# Reading a minibinder interface on alkaline shock protein 23

The starting design is a 94-residue minibinder that lays its first strand alongside a strand of alkaline shock protein 23, from Bacillota. Its third helix rests on neighboring hydrophobic side chains.

Target sequence: MINNSGTDIAESVIIVKIAQTVALFDTVRLTKKKKAVKLSDGGRLKTVEIFLDINYNIVIPEVASKIQKAVAKVLEKELDIVMDSIDVTVVGVNIEKLGTE

Starting binder: MSPEERARLVEEMVQLAEDFAEEMAAIEDEAERRRLARRYDRRAARLLLAVSSEAAIEFLIRMQQRPEGRVGIRIPFPPPPGEGPFGPYLTILN

This is the structural model for those sequences.
Amino acid sequence: MINNSGTDIAESVIIVKIAQTVALFDTVRLTKKKKAVKLSDGGRLKTVEIFLDINYNIVIPEVASKIQKAVAKVLEKELDIVMDSIDVTVVGVNIEKLGTE
Amino acid sequence: MSPEERARLVEEMVQLAEDFAEEMAAIEDEAERRRLARRYDRRAARLLLAVSSEAAIEFLIRMQQRPEGRVGIRIPFPPPPGEGPFGPYLTILN
């Protein structure tokens, strides 16, 4: 549970908002290999860990930065939450086959 | 980057991940494990700064096919404090 000024915001609401933000990027997806979004709040530091699978033909630092900034913006503007850190971890690559090979 | 240089760097990253997994498995002391992890994070960052995203993607494909010792590429935000070349980092996935 992450506490914010004047509200108690359920972790599930925050995770859903993050997932919706990541879904706007067609170059990545949240990994299904493990828990893809981890939140931590020890009262002093609010941290987010986001685990992604990526597509081919992307520039990893650029996409990660865009996702980090988009998540920070959405959490601040929509939920009034400011994260101390937002880490992106690329855990795999999407290898997709459509139709016959 | 030439295909040959990319292949060499990918092999170096694979070997680094295998070495890390082997050494970590042999250590029980928590302080020693943390020191090892920090050392491998810095070593991986030096290699990852030398490679293109294409090489990092090839590395990830190779690592996700392993039966064990899965690894990821961690990109912190904000960047860690310091003046050296920091991140991205190689990290062991549990």

Binder residues I73, I75 and F77 form backbone hydrogen bonds with target V90, V88 and I86, respectively. On the binder's third helix, I57, L60 and I61 gather around target V93, while Q64 hydrogen-bonds to that valine's backbone.

All structures and binding effects described here are computed predictions, not measurements. Each mutant is built from and compared with the reference, meaning the best design so far.

## The third helix and the paired strand

Problem: What does A56I do in the binder's third helix?

Solution: Computed binding is essentially unchanged, and the starting design remains the reference. Alanine only grazes target I60, whereas isoleucine rests against it, but the added hydrophobic contact brings no clear benefit.

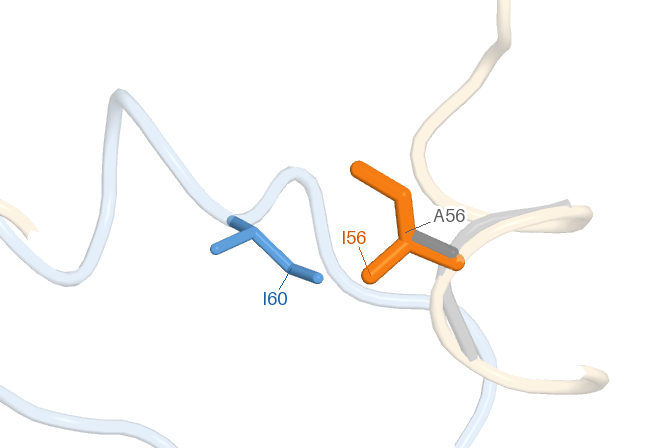
A56I beside target I60, with the old side chain in gray, the new one in orange and the target in blue. Here and below, any dashes link polar atoms that lie close in one sampled model; the text counts only contacts that most of the models share.

Problem: How does I73P fare in the binder's first strand?

Solution: The modelled interface deteriorates sharply. I73 pairs with the backbone of target V90, but the mutant cannot be placed reliably. Proline lacks an amide hydrogen and restricts the backbone, so it probably disrupts the pairing.

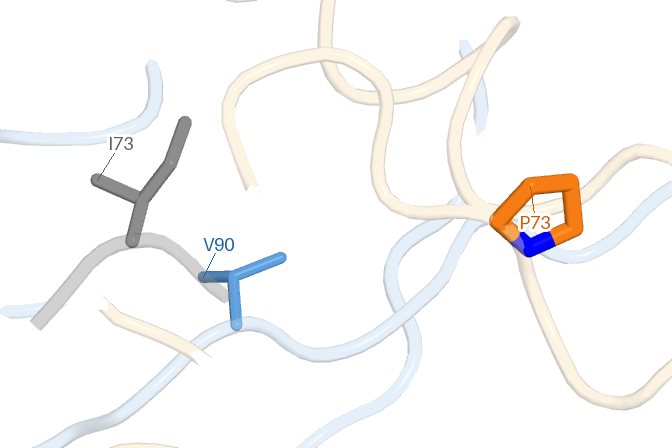
I73P laid onto the earlier design's pose, with target V90.

Problem: What about I73Q, which puts a polar side chain there?

Solution: Computed binding falls steeply, and no dependable pose emerges. Glutamine has the backbone groups needed to pair with target V90, which suggests that isoleucine's side chain matters too.

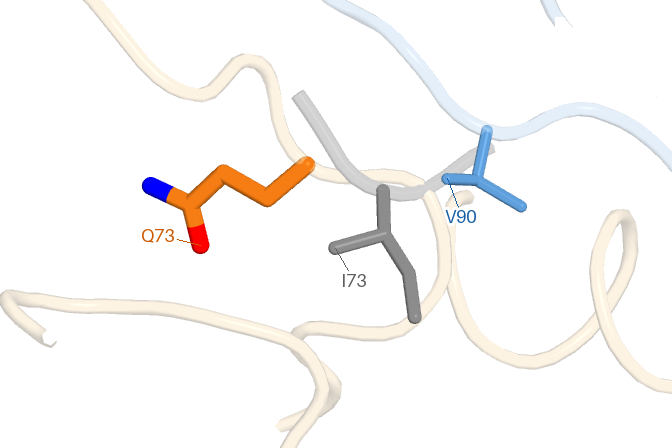
I73Q with target V90.

Problem: One position earlier on the strand, what follows from G72L?

Solution: It is predicted to destabilize the complex severely. Glycine lightly brushes target V90, while the leucine mutant's placement is uncertain. This spot may need glycine's small size or backbone freedom.

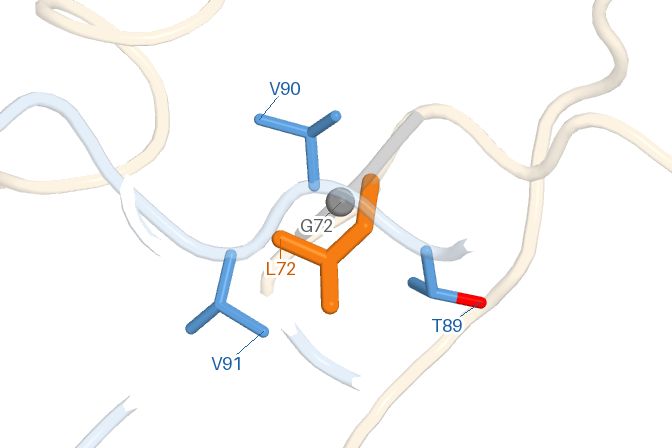
G72L with target T89, V90 and V91.

Problem: How does the strand respond to a negative charge, I73D?

Solution: This mutant is far inferior by the score. The pairing with target V90 gives way to an unreliable pose. Aspartate is costly to bury and generally a poor strand former, and either property could contribute.

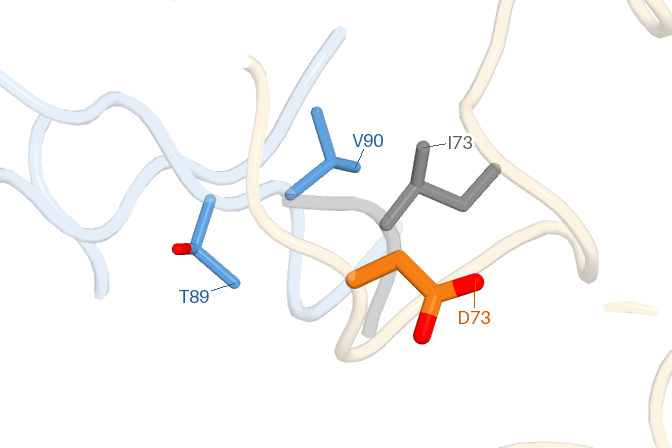
I73D with target T89 and V90.

## The second helix

Problem: What happens with L48P in the binder's second helix?

Solution: The modelled interface holds about level, and the mutation is not kept. Neither residue has a lasting contact with the target, although binder S53 now meets target V59. Proline often strains helices, but no clear penalty appears here.

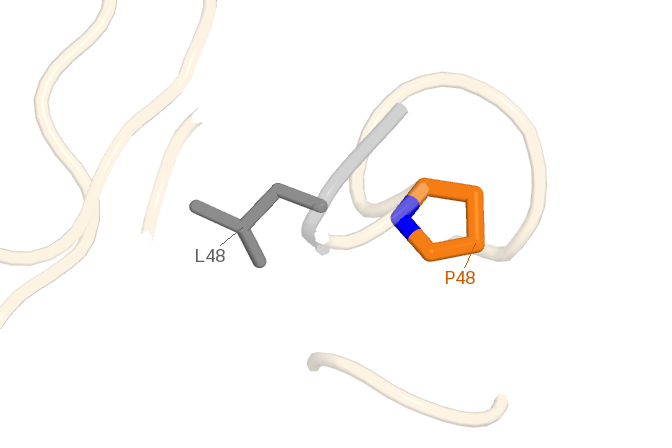
L48P, with no target residue near enough to draw.

## Side chains along the first strand

Problem: What does an aromatic ring, I73Y, do to the paired strand?

Solution: Computed binding goes down. Tyrosine preserves the backbone bond to target V90 and adds packing against target I60. The loss is smaller than with proline, glutamine or aspartate, perhaps because the ring partly replaces isoleucine's hydrophobic bulk.

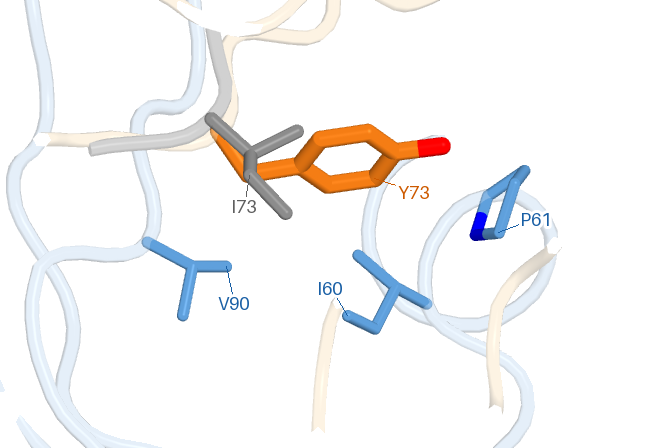
I73Y with target I60, P61 and V90.

Problem: Next door, what is the effect of G72N?

Solution: The modelled interface deteriorates greatly. Where glycine skimmed target V90, asparagine lies against target T89. Binder I75 gains contact with target I60, while binder L93 loses target V91. Since leucine also does badly, the position may have little tolerance for a side chain, whether polar or oily.

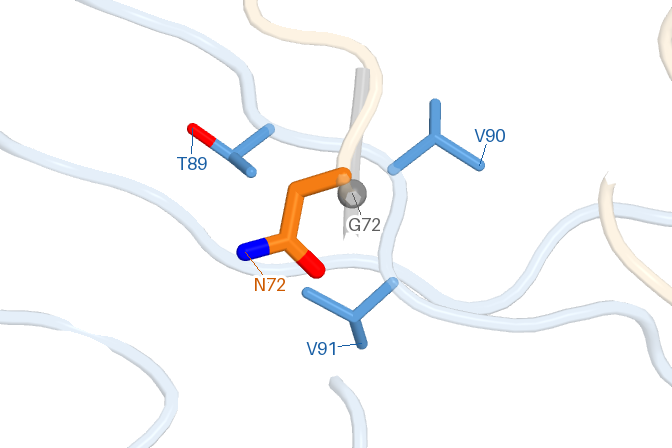
G72N with target T89, V90 and V91.

## The loop beyond the strand

Problem: How does P85F, in a binder loop, affect the complex?

Solution: It is predicted to stabilize the complex, and this mutant becomes the reference. Neither proline nor phenylalanine touches the target consistently, and binder I57 loses its packing against target I54. The contacts do not explain the gain, though a change in the loop's own conformation is possible.

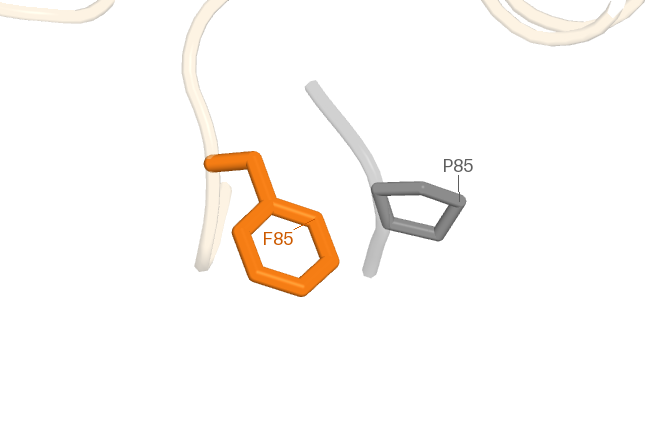
P85F, with the old binder laid onto the new pose and no target residue close enough to show.

Problem: With P85F in place, what does F77N do just past the strand?

Solution: The mutant is inferior by the score. Asparagine keeps the backbone bonds to target I86 and D87, still lies against target Q68, and adds a hydrogen bond to it. That bond apparently cannot replace the broad nonpolar face of phenylalanine, even with a new contact between binder I57 and target Y56.

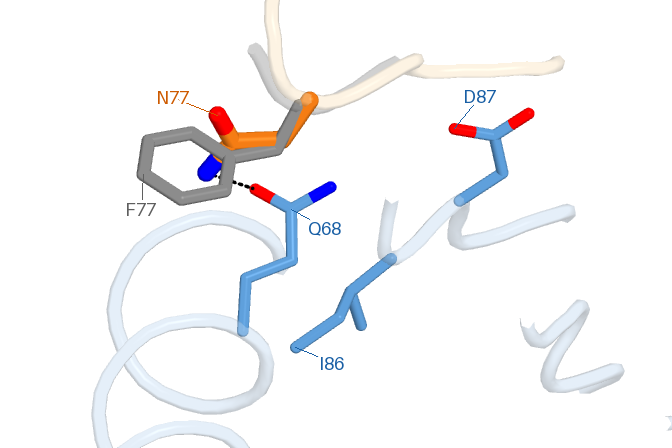
F77N with target Q68, I86 and D87.

## Where helix and strand meet the target

Problem: Does I61L in the third helix make a difference?

Solution: Computed binding stays about the same, so the reference stands. In the reference, binder I61 sits against target V93 and I95, and leucine reaches both. This patch seems to accept either hydrophobic shape.

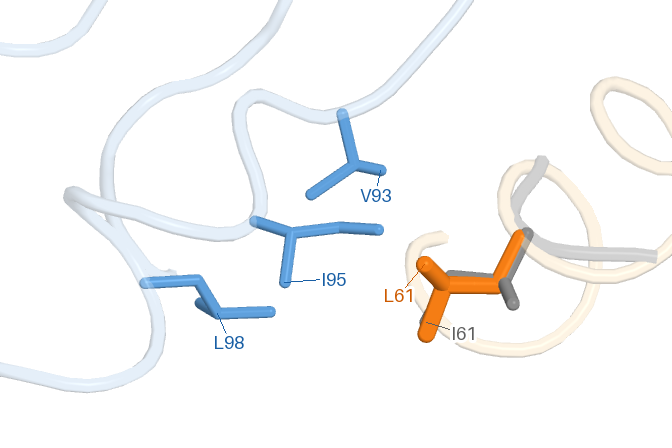
I61L with target V93, I95 and L98.

Problem: What comes of I73T, which keeps a beta-branched residue in the first strand?

Solution: Computed binding drops a long way. The backbone bond to target V90 survives, binder S53 gains a hydrogen bond to the backbone of target I58, and binder I57 and I61 both pick up target Y56. These contacts do not account for the loss. Threonine is smaller and more polar than isoleucine, so the likely lesson is that branching cannot stand in for hydrophobic bulk.

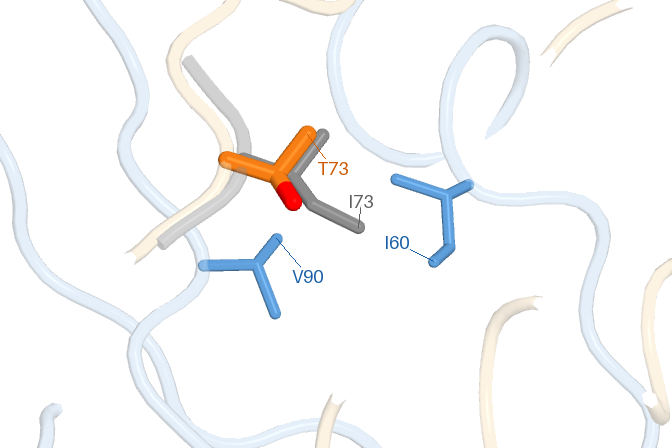
I73T with target I60 and V90.

Problem: How does the third helix take L60I?

Solution: The mutation is predicted to destabilize the complex. Binder L60 nestles against target V90 and V93. Isoleucine keeps both and adds target G92, while binder I57 gains target Y56. Touching more residues does not necessarily mean fitting better.

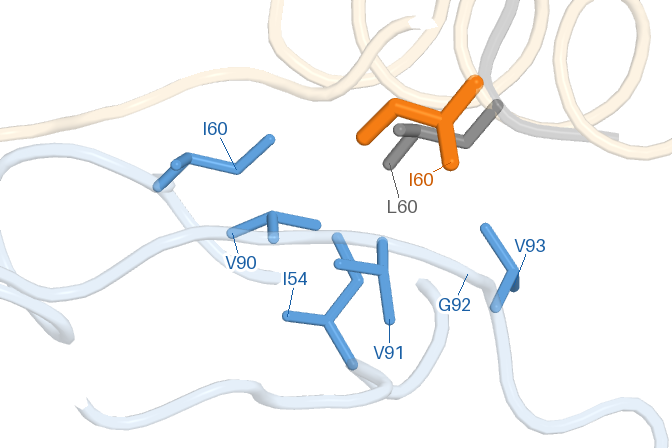
Binder L60I with target I54, I60, V90, V91, G92 and V93.

Problem: And L60V, a smaller residue at the same site?

Solution: The modelled interface is roughly unchanged, and leucine stays. Valine has the same target partners as isoleucine, and binder I57 again reaches target Y56, so the contacts do not explain their different outcomes. Both residues are beta-branched, so branching alone cannot be blamed. Isoleucine's extra carbon may simply sit awkwardly.

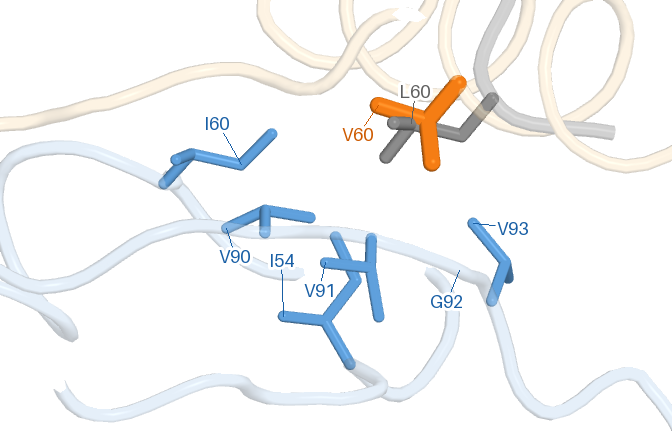
Binder L60V with target I54, I60, V90, V91, G92 and V93.

## The binder's two strands

Problem: What does trimming the first strand's side chain with I75V do?

Solution: The mutant is comparable by the score and is not carried forward. Valine retains the packing against target A64 and the backbone's hydrogen bonds to target Q68 and V88, while binder I73 gains contact with target I60. A slightly smaller hydrophobic strand former appears sufficient here.

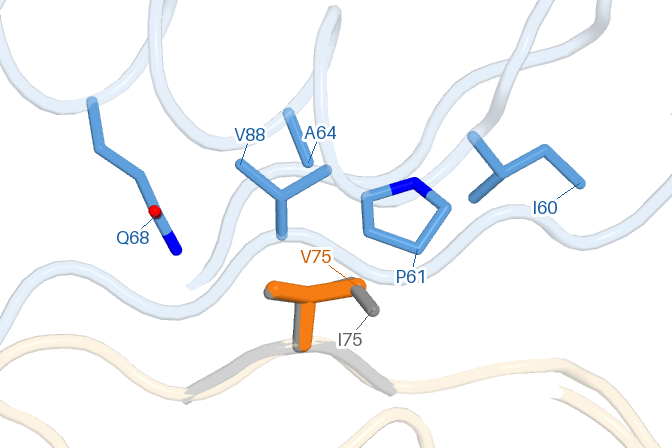
I75V with target I60, P61, A64, Q68 and V88.

Problem: What is the effect of L90F in the binder's second strand?

Solution: The modelled interface improves, making this mutant the reference. Neither leucine nor phenylalanine holds a persistent target contact, but binder P88 now settles against target P61. The larger ring may act indirectly, by repositioning the adjoining loop.

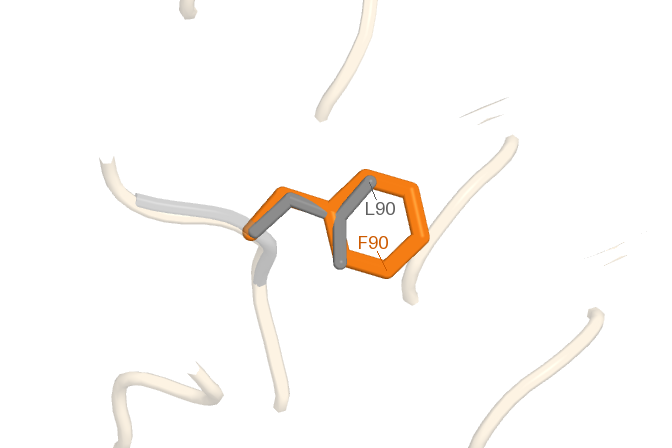
L90F, with no target residue within drawing range.

## The assembled interface

The best design overall is P85F/L90F, which is far superior to the start by the score.

Final binder: MSPEERARLVEEMVQLAEDFAEEMAAIEDEAERRRLARRYDRRAARLLLAVSSEAAIEFLIRMQQRPEGRVGIRIPFPPPPGEGFFGPYFTILN

Its interface is predicted with confidence and retains the original strand pairing. Binder R74 forms a salt bridge with target D87, and binder S53 hydrogen-bonds to target N57. Binder I57 now lies against target N57 and L98.

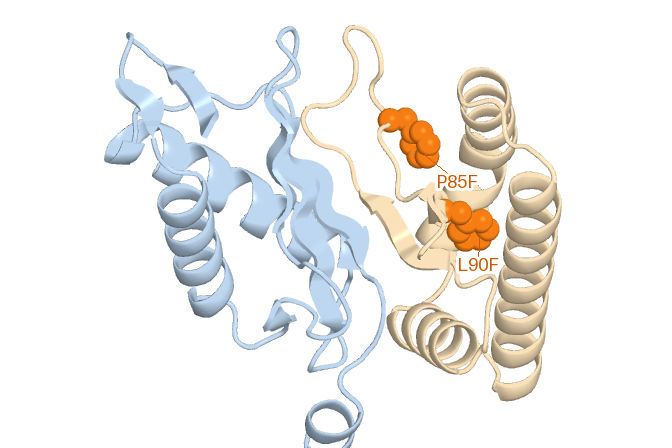
The whole final complex, with the target in pale blue, the binder in pale orange and the P85F/L90F side chains as orange spheres.

## What this target asks of a binder

The predictions favor a binder whose backbone pairs with target I86, V88 and V90, supported by hydrophobic side chains. Isoleucine is preferred at binder position 73, isoleucine or valine suits position 75 against target A64, and phenylalanine suits position 77 against target Q68 and I86. Glycine is the best residue tried at position 72.

They also favor a helix that covers target V90, V93 and I95 with aliphatic side chains: leucine or valine at binder position 60, and isoleucine or leucine at 61. Away from direct contact, phenylalanines at binder positions 85 and 90 each raise computed binding.

The binder changes to avoid, by these predictions, are proline, glutamine, aspartate or threonine at 73 and leucine or asparagine at 72. Tyrosine at 73, asparagine at 77 and isoleucine at 60 carry smaller but clear penalties, even though each adds an interaction with the target.